Nanobody edits at the interface with NapD

The target was the chaperone NapD from Gammaproteobacteria: MTEILHIASFIVRHREPGASALDDFLTGAPQMQCVARADGRSIVLCEGESETELMQAIDALQALQGVLGVSLVYHHAEPRDELLQEIEP

The starting nanobody (VHH), numbered sequentially along its chain, was: QVQLQESGGGLVQAGGSLRLSCAASGRTFTPYNMGWFRQAPGKEREFVTAITGLRGITNYADSVKGRFTISRDNAKNTAYLQMNSLKPEDTAVYYCAGRRIDGFSPNGPGVYWGQGTQVTVSS

The predicted pose of the binder on its target:
């Protein structure tokens, strides 16, 4: 049985108060982290266990006060048993 | 740009331990899955272990399970490989590798390799 790891990046568009709401939310979400922020946009990386978990994360982010929209901009899935093994020297 | 530098290799007797470090410079470590590979003389480079950037999910080659432990310290931009109960067949050059996982990789898939550190396990 192989666990599938899902890695996604979201662009979270927000007003200025939305940045604080996002940061507070991420404190309780160890599977997600803001990795860049500029010009009313935050890049949020997410490690999920399923596509359903990724969709739930998008819904949760969209519900935050001051968030204007969330876009999925990157999604990669791989078996845990194959983690990092596709790279070539 | 990320540059990876391994350290901590050396000569050790069978049954001994070593801790390898992989330090990243230039960018923060968090948006990378990190791993260790090794290459013995005359053999192909083989996977040893990997760890994810956020949740720390790990995978180990069967030959090292129970003896090796990967960890990471994102605040220090460093990954570690603790190697216990070393055997002569663990002798190899150990390479640190990283793959960028946040989708922001303008120069391709964002894969980086260190230059390697020699581990030699004597009988």
């Amino acid at each position: 049985m192989t666990e599938i790891l899902h890695i996604a990046s979201f662009i979270v568009r927000h007003r200025e108060p939305g940045a604080s709401a996002l940061d507070d939310f991420l404190t309780g979400a160890p599977q997600m982290q803001c990795v860049a922020r500029a010009d009313g946009r935050s890049i949020v990386l997410c490690e999920g266990e399923s596509e359903t978990e990724l969709m739930q994360a998008i819904d949760a982010l969209q519900a935050l006060q001051g968030v204007l929209g969330v876009s999925l901009v990157y999604h990669h899935a791989e078996p845990r048993d194959e983690l990092l093994q596709e790279i070539e020297p | 740009q990320v540059q990876l530098q391994e350290s901590g290799g050396g000569l050790v007797q069978a049954g001994g331990s070593l801790r390898l470090s992989c330090a990243a410079s230039g960018r923060t470590f968090t948006p990378y899955n990190m791993g260790w590979f090794r290459q013995a003389p005359g053999k192909e480079r083989e996977f040893v272990t990997a760890i994810t950037g956020l949740r720390g999910i790990t995978n180990y080659a069967d030959s090292v399970k129970g003896r090796f432990t990967i960890s990471r310290d994102n605040a220090k931009n460093t990954a570690y490989l603790q190697m216990n109960s070393l055997k002569p067949e663990d002798t190899a050059v150990y390479y640190c590798a990283g793959r960028r996982i946040d989708g922001f990789s303008p120069n391709g898939p964002g894969v980086y390799w260190g230059q390697g550190t020699q581990v030699t396990v004597s009988s």

All structures and effects on binding are a model's predictions, plausible but never measured.

Round 1. L54→F/D102→L gave a much poorer predicted binder than the starting design, which remained the reference. In CDR2, L54 had rested against target M32, Q33, L45, C46 and E47, while D102 in CDR3 only grazed the target. The variant could not be placed reliably, possibly because an aromatic ring crowded the leucine's site.

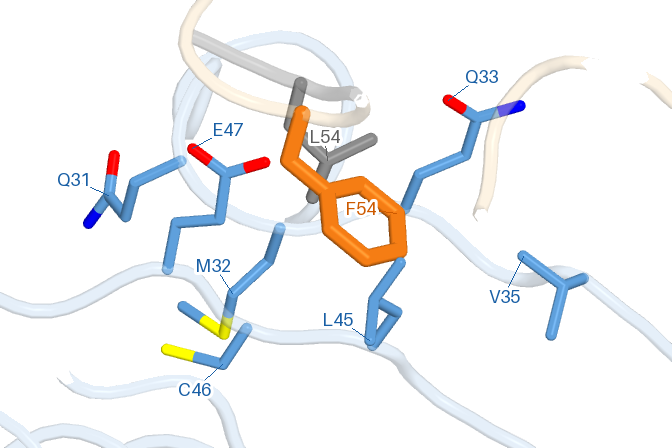
L54→F overlaid on the reference pose near target M32, Q33, L45 and E47, with the old side chain gray, the new one orange and target residues blue. In every panel, a dashed line is a polar contact in that particular model; some don't hold up in repeat predictions, and the text doesn't count them.

Round 2. With N33→G/L54→Y, the nanobody was a far poorer predicted binder and had no dependable pose. N33 in CDR1 had only brushed target E78, L83 and L84. Suspicion therefore fell on the ring at binder position 54, although neither edit was isolated.

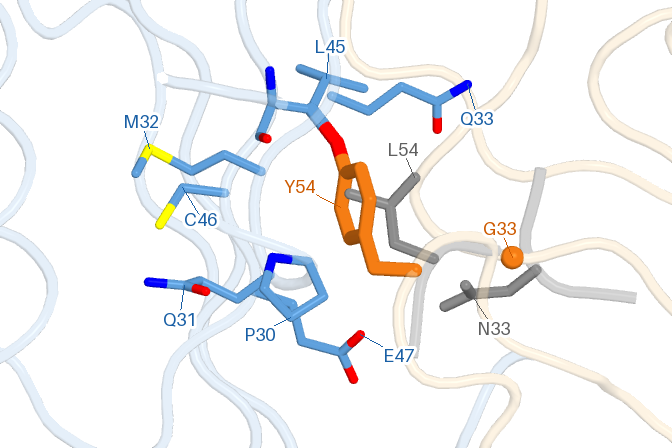
L54→Y and N33→G, with target Q31, M32, Q33, L45 and E47.

Round 3. G35→D alone made a much poorer predicted binder. This CDR1 glycine lay just within reach of target L84. Aspartate presumably brought bulk and charge into a tight, nonpolar spot, and no convincing complex emerged.

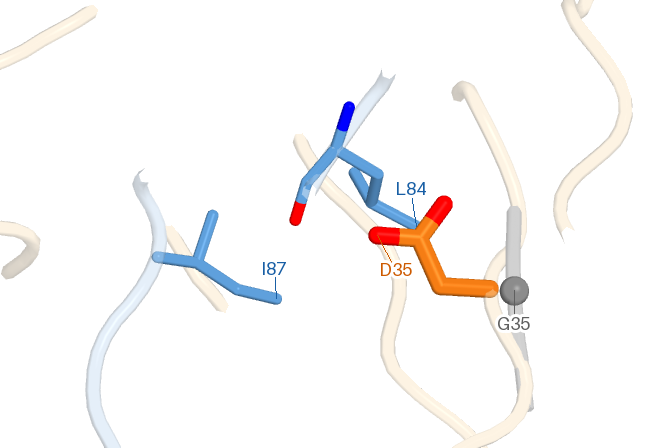
G35→D overlaid on the reference pose, with target L84 and I87.

Round 4. N33→A/G53→S/I101→L/G103→Y produced a comparable predicted binder and was not kept. Binder A33 met target L84, and S53 preserved the backbone hydrogen bond to target E47. In CDR3, L101 retained target I7 and exchanged L45 for A8, S9 and Y74, while Y103 reached V73 and Y74. Framework F37 lost target L84, and the added contacts brought no net benefit.

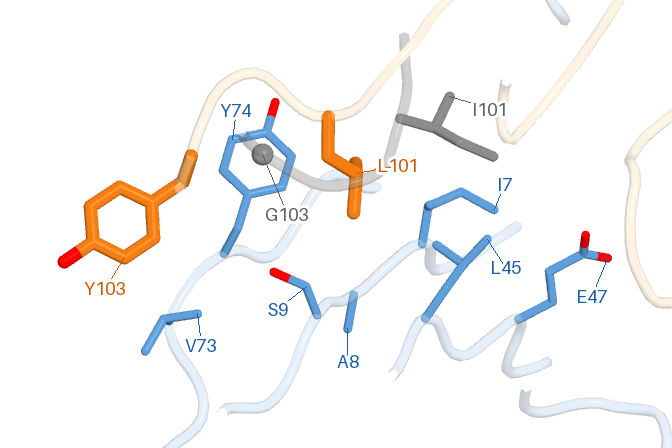
I101→L and G103→Y, with target I7, A8, S9, V73 and Y74.

Round 5. F104→L left the nanobody about as good a predicted binder, and the reference stood. Both side chains at this CDR3 position lay against target I43, suggesting that the contact needed no aromatic ring in this pose.

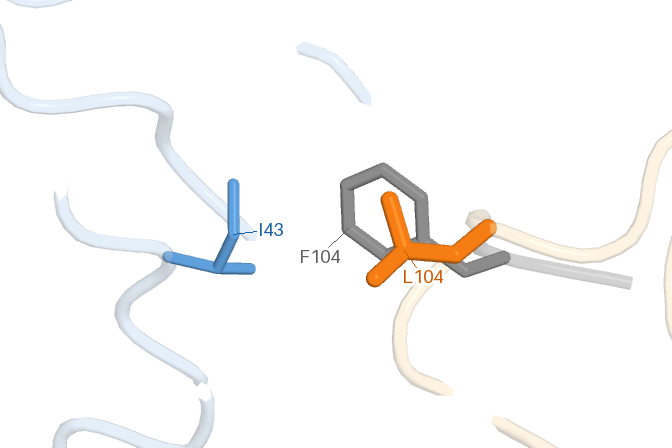
F104→L, with target I43.

Round 6. A far poorer predicted binder resulted from N33→G/T52→V/G103→F/F104→G. Valine lacked the hydroxyl with which CDR2 T52 could hydrogen-bond to target E47, and G104 had no side chain to cover target I43. Binder positions 33 and 103 had made only marginal contact. No trustworthy pose was found, and the cause could not be assigned.

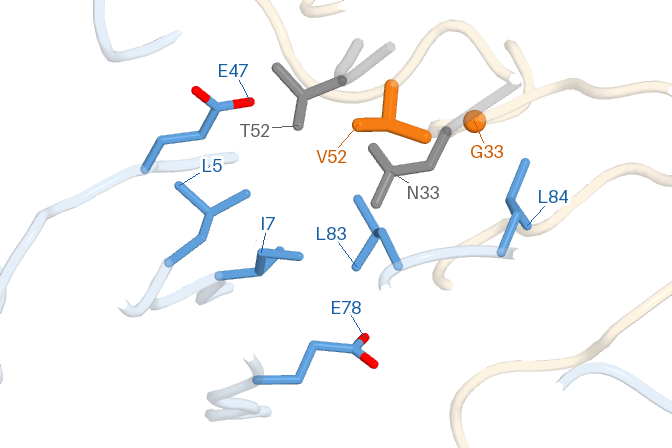
T52→V and N33→G, with target E47, E78, L83 and L84.

Round 7. L54→P/R55→K yielded a much poorer predicted binder, with uncertain placement. Both original CDR2 residues had hydrogen-bonded through their backbones to target E47, and R55 formed a salt bridge with target E49. Lysine preserved the charge, but proline lacks an amide hydrogen and may have distorted the loop.

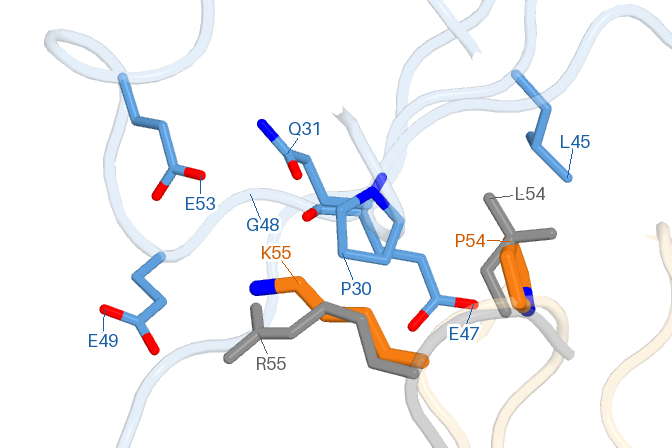
R55→K and L54→P overlaid on the reference pose, with target L45, E47 and E49.

Round 8. The G35→I variant was a far poorer predicted binder and lacked a credible pose. A hydrophobic residue near target L84 thus fared as badly as aspartate, pointing to limited space or a backbone requirement for glycine.

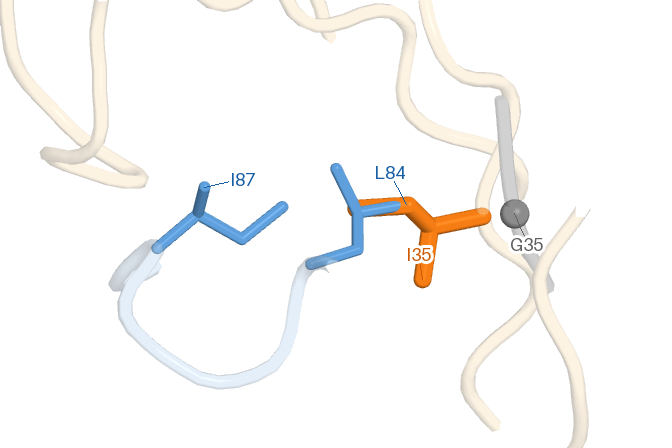
G35→I overlaid on the reference pose, with target L84 and I87.

Round 9. R55→G by itself gave a much poorer predicted binder. It removed the side chain that lay along target E47 and paired with E49, and probably loosened CDR2. Either effect could explain why the nanobody no longer docked convincingly.

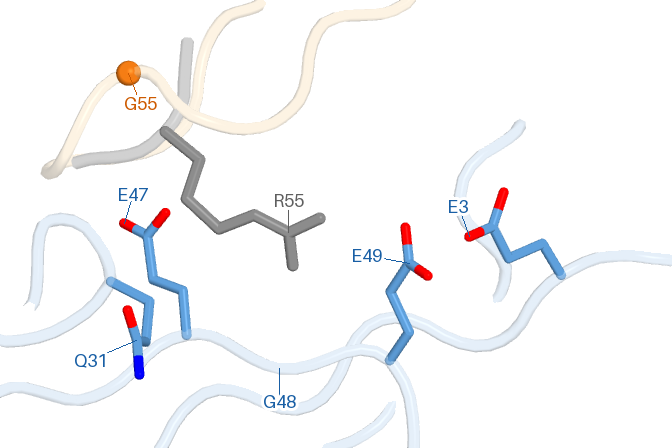
R55→G, with target Q31, E47 and E49.

Round 10. After T30→L, the nanobody was neither a better nor a poorer predicted binder, and the edit was dropped. CDR1 T30 had made no persistent contact, whereas leucine reached target V35. Binder F104 gained target A38 but I101 lost target I7, so the changes may have cancelled out.

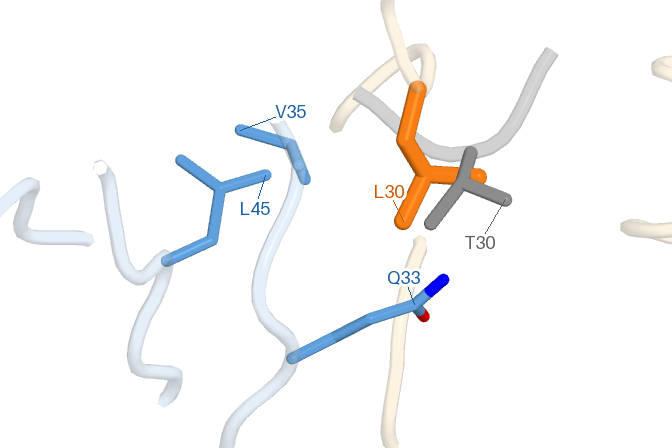
T30→L, with target Q33, V35 and L45.

Round 11. P31→I made a better predicted binder, which became the reference. Proline at this CDR1 position had no lasting contact, but isoleucine settled onto target V35 and L45, probably helping by covering these nonpolar strand residues. Binder T30 gained a hydrogen bond to target Q33, and binder R99 and D102 reached target L84 and L45, respectively. Meanwhile, binder L54 left target Q33 and L45, and binder F37 left target L84.

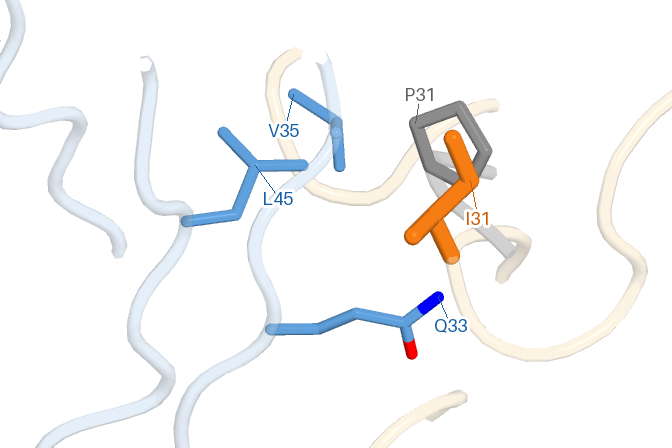
P31→I, with target Q33, V35 and L45.

Round 12. L54→S/R55→G was a far poorer predicted binder than the new reference, and its pose was unresolved. It stripped CDR2 of the leucine touching target Q31, M32 and E47 and the arginine paired with target E49 and E53. Since R55→G alone had been damaging, the serine's contribution was unclear.

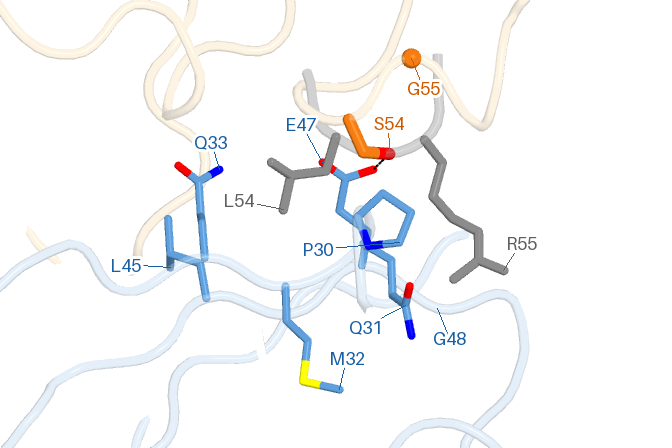
L54→S and R55→G, with target Q31, M32 and E47.

Round 13. Combining T28→S/N59→Y/D102→N/V111→I gave a much poorer predicted binder. In the reference, CDR2 N59 hydrogen-bonded to the backbone of target D81, D102 contacted target L45 and Y74, CDR3 V111 met target I87, and CDR1 T28 skimmed target Q33. Tyrosine was the largest change in size, but without a reliable pose the contacts could not identify a cause.

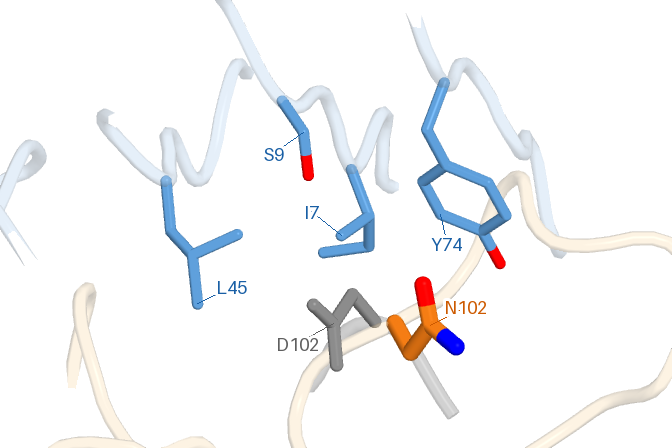
D102→N overlaid on the reference pose, with target I7, S9, L45 and Y74.

Round 14. T52→R/I57→L/D102→G/S105→G produced a better predicted binder, and all four edits were carried forward. The pose shifted. T52 had hydrogen-bonded to target E47, whereas the longer, positive R52 formed salt bridges with E47 and E78, hydrogen-bonded to the P79 and R80 backbone, and lay against L5 and R80. In CDR2, L57 kept target R80 but not L5. G102 traded target L45 and Y74 for a backbone hydrogen bond to E78, and position 105 in CDR3 still had no steady contact. Binder N33 and R99 engaged target E82, while framework R45 and F47 lost target P89 and Q85. Adding an arginine and removing an aspartate plausibly suited this acidic surface, though no edit was tested alone.

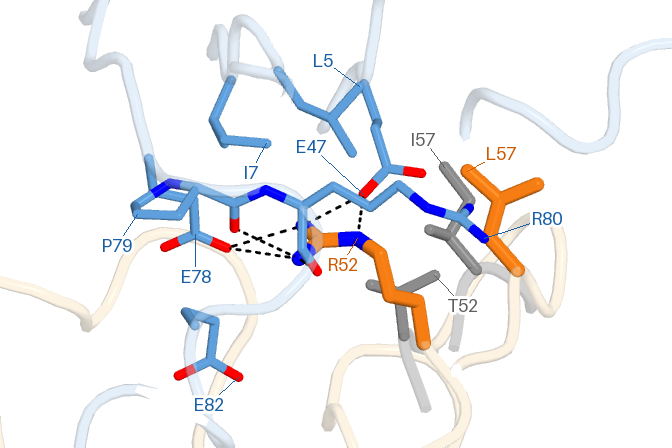
T52→R and I57→L, with target L5, E47, E78, P79 and R80.

Round 15. I31→M/A50→G/L54→Y/F104→L resulted in a far poorer predicted binder that could not be positioned with confidence. Binder I31 and L54 had both touched target L45, CDR2 A50 met target L83, and F104 now lay along target E78, P79, E82 and Q85. Several nonpolar contacts were disturbed together, and the earlier tolerance of L104 need not have held in this pose.

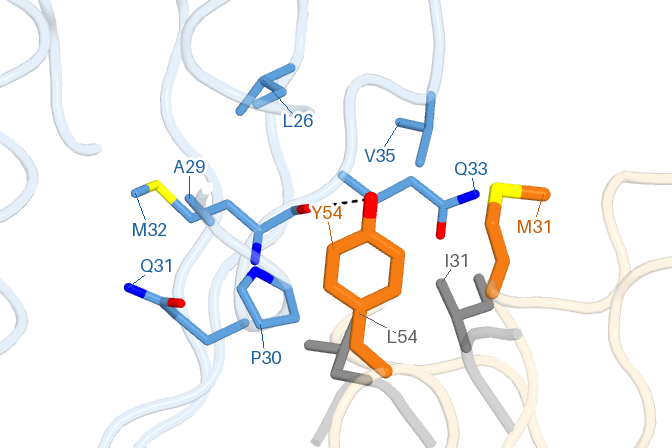
L54→Y and I31→M, with target P30, Q31, M32, Q33 and V35.

Round 16. With N33→A/R52→T/L54→S/F104→L, the design was a much poorer predicted binder, and its pose moved. Binder A33 lost the hydrogen bond to target E82. T52 hydrogen-bonded to target E47 but lacked the arginine's salt bridges and backbone links. S54 exchanged target L45 for hydrogen bonds to Q33 and E47, and L104 returned to target I43. Binder I31 also lost target L45, and new contacts from CDR1 F29 and Y32 did not compensate. The result was consistent with an important role for R52, without isolating it.

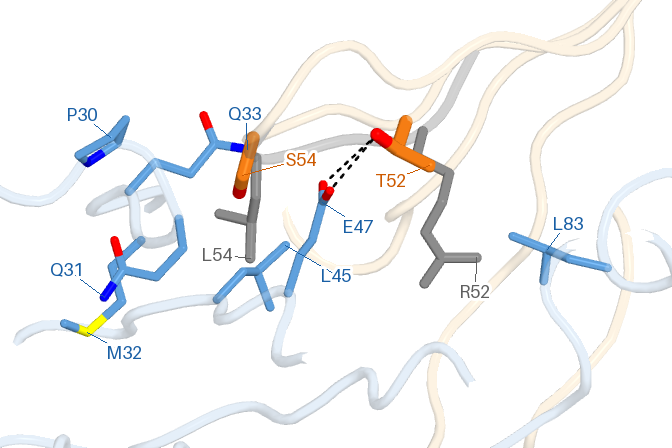
R52→T and L54→S, the old binder overlaid on the new pose, with target Q33, L45, E47 and L83.

Round 17. N33→G/G53→W gave a better predicted binder and was adopted as the reference. Neither edited residue explained this directly: G33 gave up target E82 and only grazed L83, and W53 in CDR2 had no stable target contact. The pose shifted, bringing binder F29 onto target V35, A36 and I43, while the T30 bond to target Q33, the I31 contact with target L45 and the R52 salt bridge to target E47 disappeared. The pair may have acted by reshaping the loops. G33 had also appeared in rounds 2 and 6, so its effect depended on context or was outweighed there.

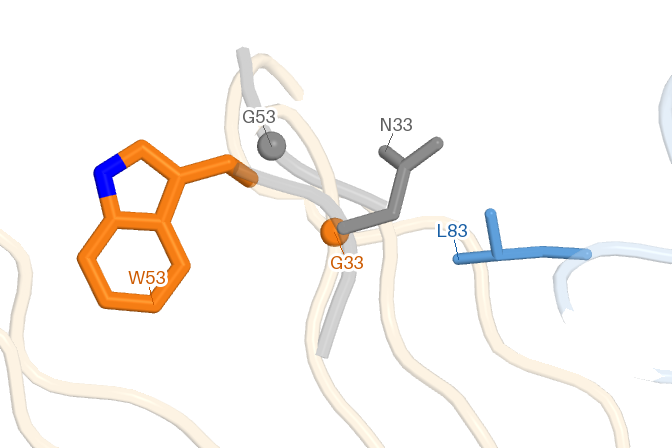
N33→G and G53→W, the old binder overlaid on the new pose, with target L83.

Round 18. A far poorer predicted binder came from Y32→L/R55→F/G102→F/F104→W. Binder Y32 had been nestled among target I7, L45, H76, E78 and L83, hydrogen-bonding to H76 and E78, which a leucine side chain cannot do. R55 had touched target P30 and Q31. Added bulk at binder positions 102 and 104, near target V73, may also have contributed to the lack of a dependable pose.

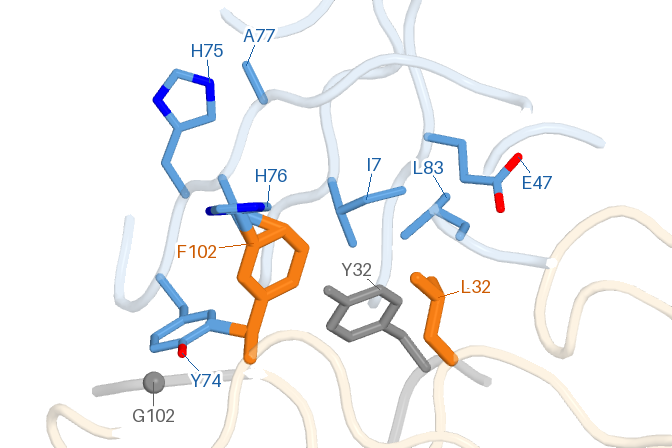
Y32→L and G102→F, with target I7, Y74, H76 and L83.

Round 19. R52→W/R99→L/F104→L/V111→Y made a much poorer predicted binder, with no well-defined complex. Tryptophan could not reproduce the salt bridge from R52 to target E78. In CDR3, R99 and V111 had shared target L84 and I87, and F104 had covered target S9, I43 and V73. Lost positive charge and disturbed packing were both plausible causes.

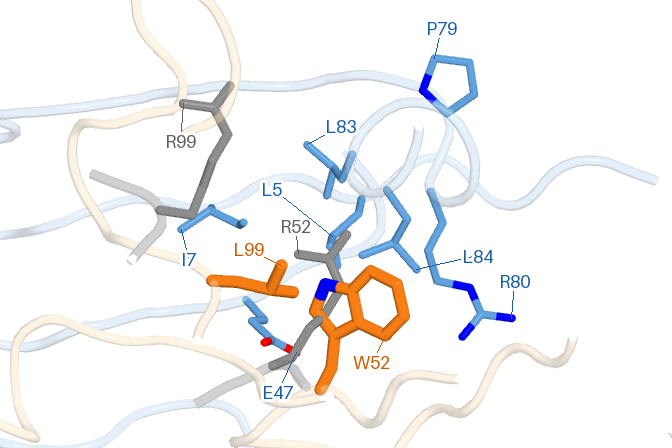
R52→W and R99→L, with target L5, P79, R80, L83 and L84.

The best design was that of round 17, carrying P31→I/N33→G/T52→R/G53→W/I57→L/D102→G/S105→G. It was a far better predicted binder than the start, with a confidently modelled interface.

Its sequence was: QVQLQESGGGLVQAGGSLRLSCAASGRTFTIYGMGWFRQAPGKEREFVTAIRWLRGLTNYADSVKGRFTISRDNAKNTAYLQMNSLKPEDTAVYYCAGRRIGGFGPNGPGVYWGQGTQVTVSS

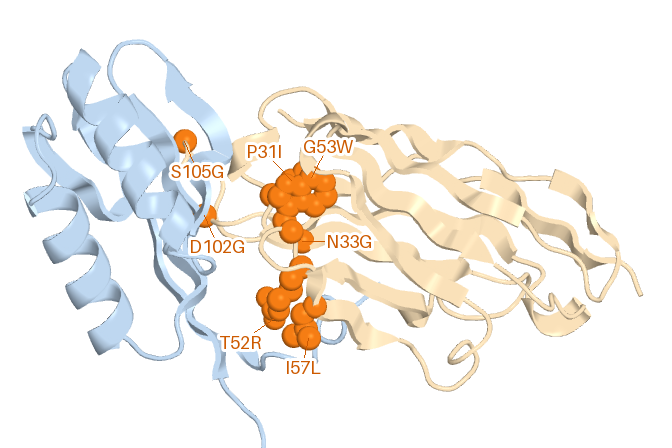
The final complex, with the target pale blue, the binder pale orange and side chains that differ from the start as orange spheres.

Overall, the predictions favored nonpolar coverage of two regions of NapD. On its strands, binder F29 covered V35, A36 and I43, binder L54 met Q33 and L45 through E47, and binder I101 and F104 spanned I7, A8, S9, I43, V73 and Y74. On its C-terminal loop, L83, L84 and I87 were held by binder F37, F47, A50, V111, W113 and the long side chain of R99. Between these regions, the predictions favored hydrogen-bonding side chains around target E78: a tyrosine at binder position 32, which also bonded to target H76, and an arginine at 52, which also reached the target's P79 and R80 backbone. Isoleucine at binder position 31 was the only gain shown by a single edit, although its contact with target L45 did not persist.

The clearest things to avoid were a side chain at binder position 35, whether aspartate or isoleucine, and glycine in place of R55. Every variant replacing L54 was also a much poorer predicted binder, though each carried other edits. Extra hydrophobic contact was not sufficient, as rounds 4 and 10 showed, and the later gains came with a shift of the whole pose.